# Mutations at the interface of a minibinder and LolD

A loop phenylalanine, flanked by a proline and leucines, marks the binding site on the lipoprotein-releasing system ATP-binding protein LolD from Anaerobiospirillum thomasii.

Target sequence: MEYTLYVKDLSFRRSDVFALHLDSLSLKAGDVVALTGQSGCGKSTLLECIGLLHDSLQAKSFKIKGLDALSLKGASYDSIRRTAFGYMPQTDGLLPFLSVEQNIKVQIDLSHHDKDKEYRHKLQDRAMALCAALDIGHLVAKKAHEMSIGQRQRASFIRSIAHEPALLLIDEPTSALDPVHALELFAIIKEVVQKSSSAAVVVTHDHSSVERYDYDICSYLGIENGICSFAMQERLHV

Starting minibinder, 75 residues: MMTSRELAKEVVREALEQPPTLSPQQIGNARLAVRLLRGELDDDDDDDIEKFAAEPPEGEEGRAELLEEMREVLA

Co-folded model of the target and the binder:
């Protein structure tokens, strides 16, 4: 079985006083992992590292769909960053002056500008079907700033997966939602990702919701010698 | 009630306030916002939006140029 993401001994130093280390993280298509820890522990920075948003990363292994990500250069590096990742930022990632439908098309065109229009239209049609399935199909012509925060979060999630990336990087998707809508979004993310060719890393502090929907857990272990450490937790079933 | 120009300024302002590591999605959003602020994008024209969204990917040099453009449209 091939890993969508395979990382071993990843390290990154932002400054003389901040560094992080990830022991290991291995994800296959359909896997969803929650990245957890207290506020300020470096969760978002680690998510950025996994998304190749920082230079000077070091790792024993860092593979995306079997490619050594840290050896990529030039056009290949730019291409994998643009196509392999779907990013859902903590603030919604939607252009507020564009409609939901336009925002989704922007993502597809950004990621697949070198593909023909028929290919991109097929992805658009799939994303519109997902909008309908997630109860925002009637809102696709609305501008993003005219929607509720919960509707925008669903639209932002759909935009992040619309180009069919290898890995979703989702940062605090529910922090602005009430508990009922937050729980629904965790369920939606799990169900959609499990049925896709993608894996997902979700930064959150909501331990109970991610346990309820059976997310794997990668957690902050603490700080030692100025290094913030993260590792996968073993799940014990009794 | 915010206009498209006011909304585009907010997009650019937020991008400049982020850590120096903008994702490709954030870069694409900022580029479209810059085009709108410079009068080069009609946000009601899907062909315009497609044209600018599909522009060639930026490298390190292109990212620096975009950051300069973002500062200019807010000045």

All structures and effects described here are computed predictions, not measurements. Each design mutates the current lead, the best binder so far, which is initially the starting sequence.

## L36→D/A54→L

Binder L36, in helix 2, rests on target F97, while A54, in helix 3, grazes target D109 and H113. With these mutations introduced, predicted affinity falls sharply.

L54 settles against D109 and H113, and D36 stays beside F97, but binder L7 and D43 lose their packing on that ring. A carboxylate against a hydrophobic face is a likely cost, although the mutations are not tested separately.

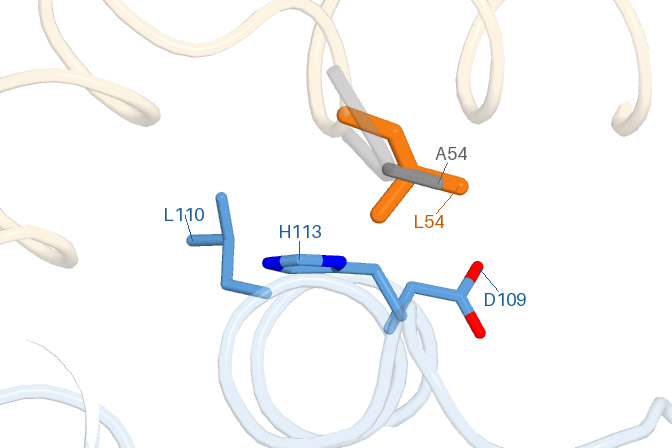
A54→L near target D109, L110 and H113, with the old side chain in gray, the new one in orange and target residues in blue. The close-ups each come from a single predicted structure, whose polar contacts are dashed; the text follows the consensus of the predictions, so the two can differ.

## L32→M/D44→E

Binder L32, in helix 2, lies against target L95 and V106, and loop residue D44 brushes target K143. In the prediction, this pair seems to hurt binding.

M32 keeps L95 but loses V106, and E44 finds no stable partner. Branched leucine may span the hydrophobic patch better than flexible methionine.

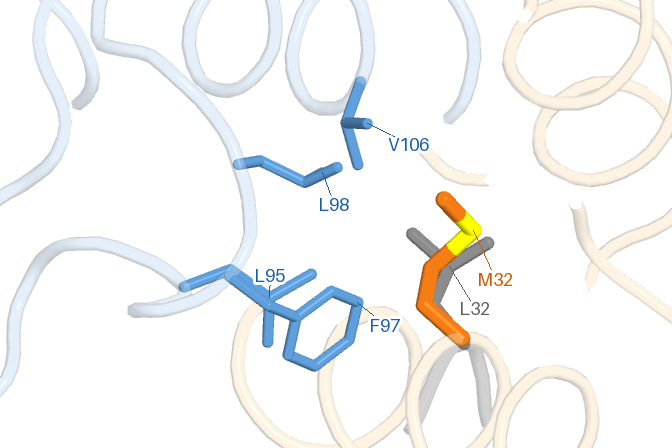
L32→M beside target L95, F97, L98 and V106.

## L7→I/L36→I

Binder L7, in helix 1, contacts target P96, F97 and H145, and L36 also meets F97. With isoleucine at both positions, modelled binding comes out much weaker than for the current lead.

No reliable binding mode emerges, so contacts cannot explain the loss. Isoleucine branches closer to the backbone than leucine, which could disturb either helix or its fit around F97.

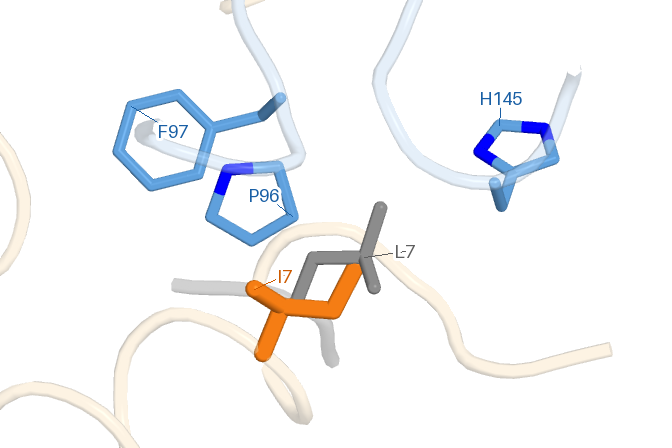
L7→I with target P96, F97 and H145.

## A8→F/A33→G

Binder A8 and A33 touch target F97 from helices 1 and 2. Swapping in phenylalanine and glycine gives a far weaker predicted binder.

Its placement on the target is uncertain. Plausibly, F8 crowds the space that F97 occupies, while G33 removes a contacting methyl group and loosens its helix.

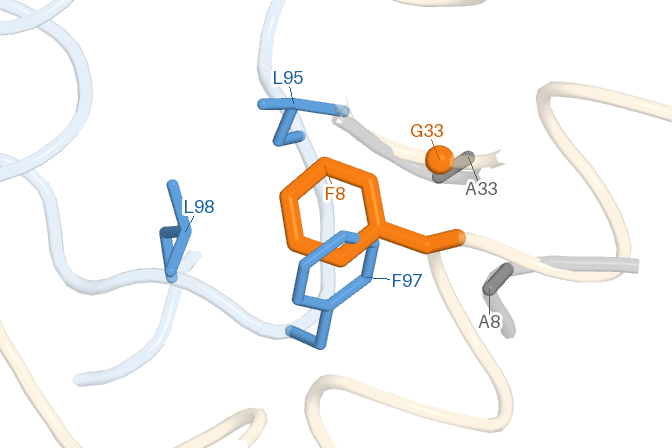
A8→F/A33→G laid onto the earlier design's pose, with target L95, F97 and L98.

## I49→E/E58→Y

Binder I49, in helix 3, sits against target L98 and Q102, and loop residue E58 skims target D78. The mutations are predicted to render the binder much less potent.

The binder shifts, leaving E49 only marginally in touch with target K105, K117 and R120, while Y58 still skims D78. Nearby positive charges apparently do not repay the loss of isoleucine's packing.

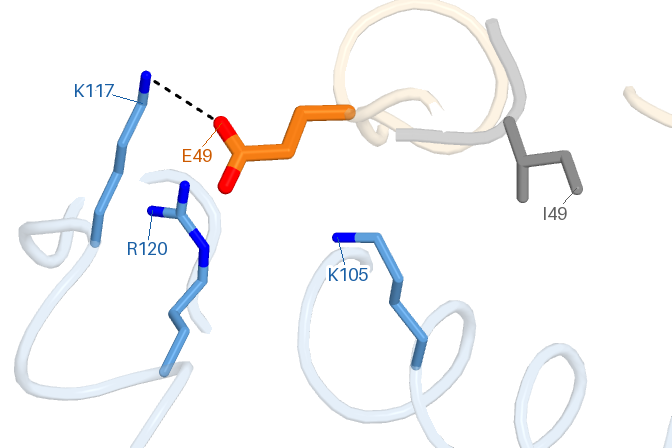
I49→E near target K105, K117 and R120, with the old binder laid onto the new pose.

## L7→W/L32→E

Binder L7 covers target P96, F97 and H145, and L32 spans target L95 and V106. With tryptophan and glutamate in their places, computed affinity drops steeply.

The complex cannot be modelled with confidence. Burying a charge against L95 and V106 is probably costly, and the bulk of W7 may contribute.

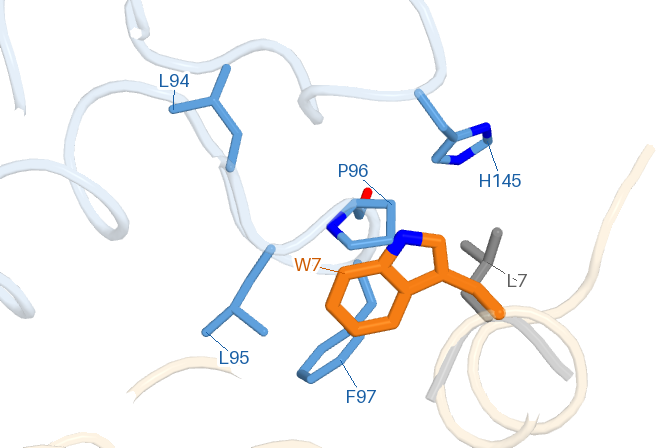
L7→W laid onto the earlier design's pose, with target L95, P96, F97 and H145.

## E58→D/G59→P

Binder loop residues E58 and G59 both lie just within reach of target D78. These mutations appear to impair binding in the model.

D58 remains marginal and P59 makes no lasting contact, so the interface offers little explanation. Proline may forbid a loop conformation that glycine allows.

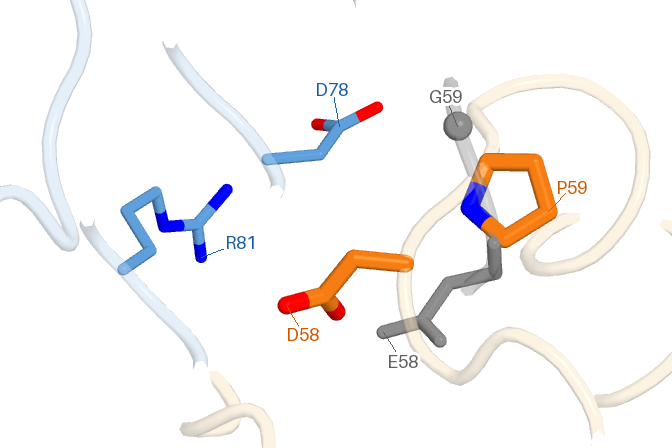
E58→D/G59→P near target D78 and R81.

## P19→E/D43→W

In the binder's loops, P19 grazes target E48, while D43 touches target F97 and forms a salt bridge with K143. With both mutated, predicted binding comes out weaker than for the current lead.

E19 has no steady partner, and W43 keeps F97 without the salt bridge. Packing is also lost between binder L7 and target F97, and between binder L32 and target L95, suggesting that the large indole unsettles the surrounding fit.

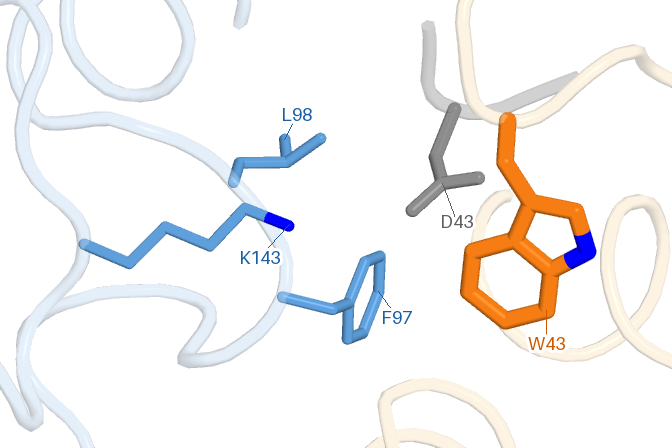
D43→W beside target F97, L98 and K143.

## S4→G/D43→N

Binder S4, in helix 1, shares target F97 with D43, which also pairs with target K143. With glycine and asparagine swapped in, the design ends up a weaker binder in the prediction.

G4 scarcely reaches F97. N43 hydrogen-bonds to the F97 backbone and, through its own backbone, to target Q102. These bonds may not offset the lost packing and charge pairing, or a more flexible helix 1.

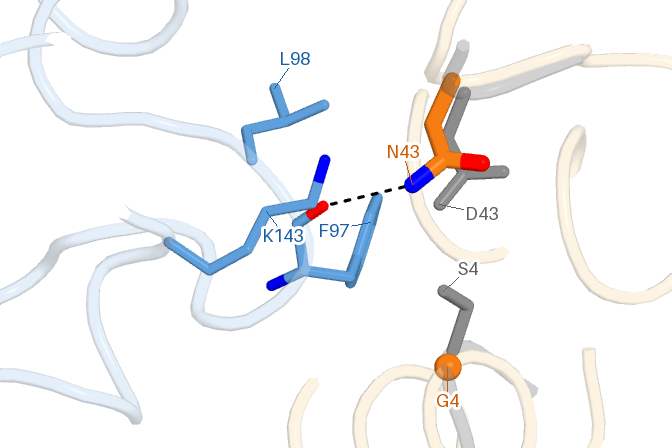
S4→G/D43→N with target F97, L98 and K143.

## D46→Y/E50→Q

In binder helix 3, D46 hydrogen-bonds to target Q102, and E50 forms a salt bridge with target R120 despite lying near the acidic D109. The mutations render the binder far less potent in the model.

Y46 leans on Q102 and target K105, and Q50 also meets K105, but the hydrogen bond and salt bridge are gone. This largely basic part of LolD seems to prefer acidic partners.

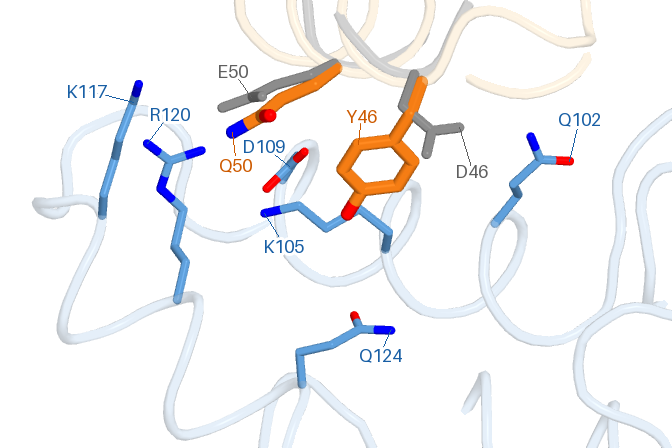
D46→Y/E50→Q among target Q102, K105, D109 and R120.

## L7→F/A54→S

Binder L7 contacts target P96, F97 and H145, while A54 lightly touches target D109 and H113. With these mutations introduced, predicted affinity rises, and both are carried forward in the current lead.

F7 lies against P96 and H145, S54 grazes D109, H113 and R120, and binder P56 gains contact with H113. An aromatic ring may suit the proline and histidine, or a small hydroxyl the polar rim; neither mutation can be credited alone.

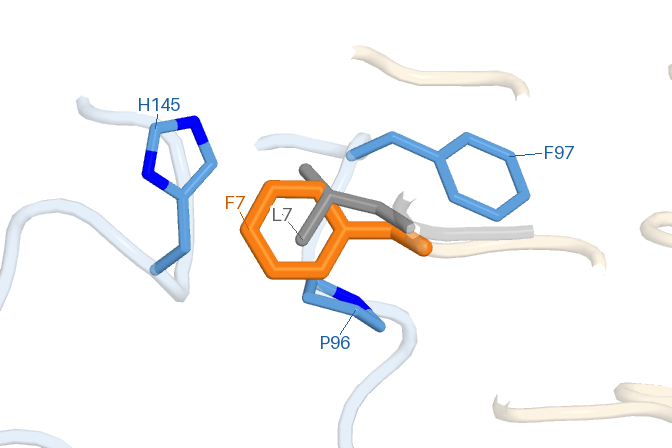
L7→F beside target P96, F97 and H145.

## S4→F/L32→Q

Binder S4 adjoins target F97, and L32 rests on target L95 and V106. This combination seems to hurt predicted binding severely.

No dependable pose is found. Like methionine and glutamate before it, glutamine may be a poor substitute for leucine on this hydrophobic patch, and F4 could also crowd F97.

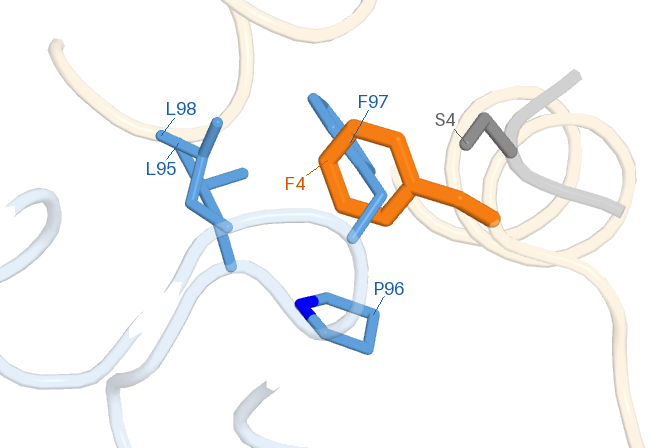
S4→F laid onto the earlier design's pose, with target L95, P96, F97 and L98.

## Q25→K/A53→W

Binder Q25, in helix 2, hydrogen-bonds to the backbone of target G93 and lies along R159. A53, in helix 3, meets target V106. With both replaced, computed binding comes out far weaker than for the current lead.

The binder's position is unresolved. Repulsion between K25 and R159 is one possible cause, and too little room for tryptophan at V106 is another.

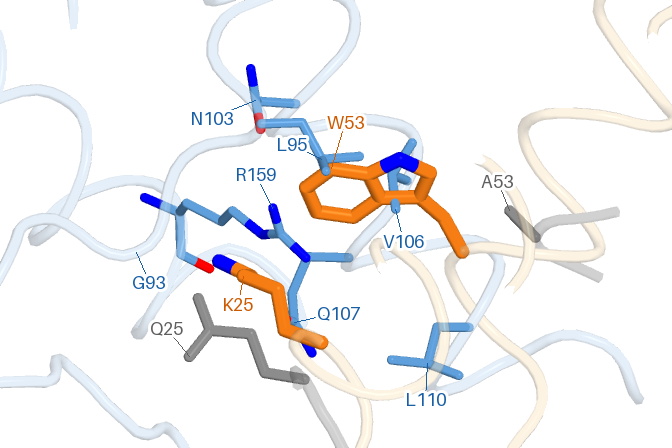
Q25→K/A53→W laid onto the earlier design's pose, with target G93, V106, L110 and R159.

## F7→Q/S23→Y

Binder F7 contacts target P96 and H145, and S23, in the loop before helix 2, touches target L53 and Y87. Swapping in glutamine and tyrosine yields a stronger predicted binder, which becomes the current lead and retains S54.

Y23 keeps serine's partners and extends to target E48 and L169, while binder Q25 and Q26 now meet Y87. Q7 holds only P96. The broader packing suggests that tyrosine drives the gain, though no design isolates it.

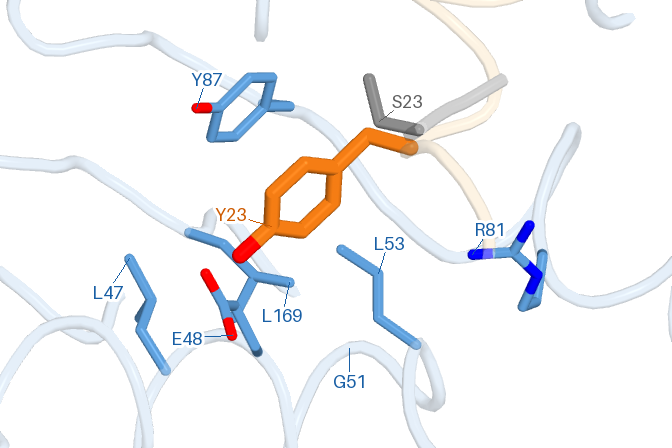
S23→Y among target E48, L53, Y87 and L169.

## N29→D/D43→E

Binder N29, in helix 2, touches target L95 and hydrogen-bonds to R159. In the current lead, D43 only brushes target F97, L98 and Q102. The mutations leave predicted potency about the same, and neither is kept.

D29 forms a salt bridge with R159, and E43 forms one with target K143. Their benefit may be cancelled by the cost of stripping water from the charges, or by new like-charge approaches of binder E14 to target D92 and binder R63 to target R81.

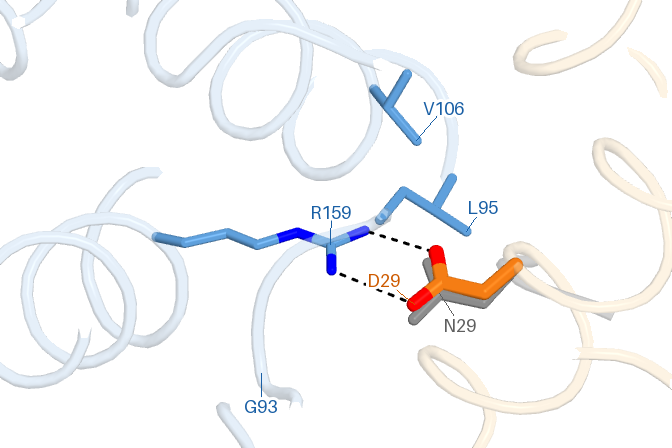
N29→D near target G93, L95, V106 and R159.

## The final design: L7→Q/S23→Y/A54→S

The best design overall comes from F7→Q/S23→Y, with A54→S inherited. It is predicted to bind better than the starting sequence, and its interface is modelled with confidence.

Final sequence: MMTSREQAKEVVREALEQPPTLYPQQIGNARLAVRLLRGELDDDDDDDIEKFASEPPEGEEGRAELLEEMREVLA

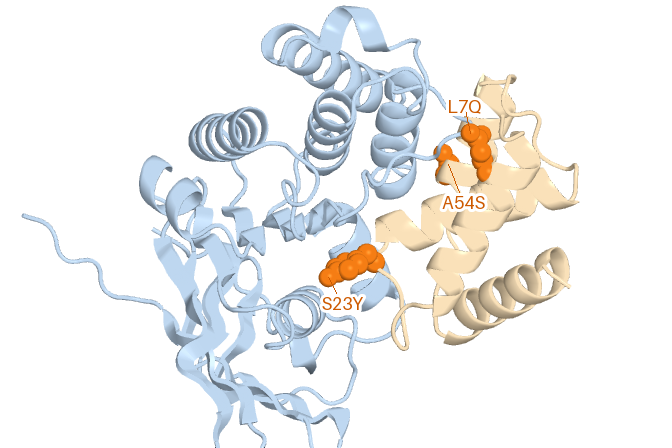
The final complex, with the target in pale blue, the binder in pale orange and the side chains that differ from the start as orange spheres.

## What LolD wants from a binder

Because the mutations come in pairs, preferences at single positions are inferences. The predictions favor a close hydrophobic fit around target L95, F97, L98 and V106, built from small alanines at binder positions 8, 33 and 53, leucines at 32 and 36, and isoleucine at 49. They also favor tyrosine at 23, reaching across target L53, Y87 and L169.

Around this core, they favor neutral Q25 beside target R159, and acidic D46 and E50 facing target Q102, K105 and R120. Position 29 accepts asparagine or aspartate, position 7 accepts side chains as different as phenylalanine and glutamine, and serine suits 54.

The predictions argue against charged or polar replacements in the hydrophobic core, bulky rings in place of its alanines, and positive charge beside R159. Even conservative replacements of the core leucines appear risky, and added salt bridges do not necessarily improve predicted binding.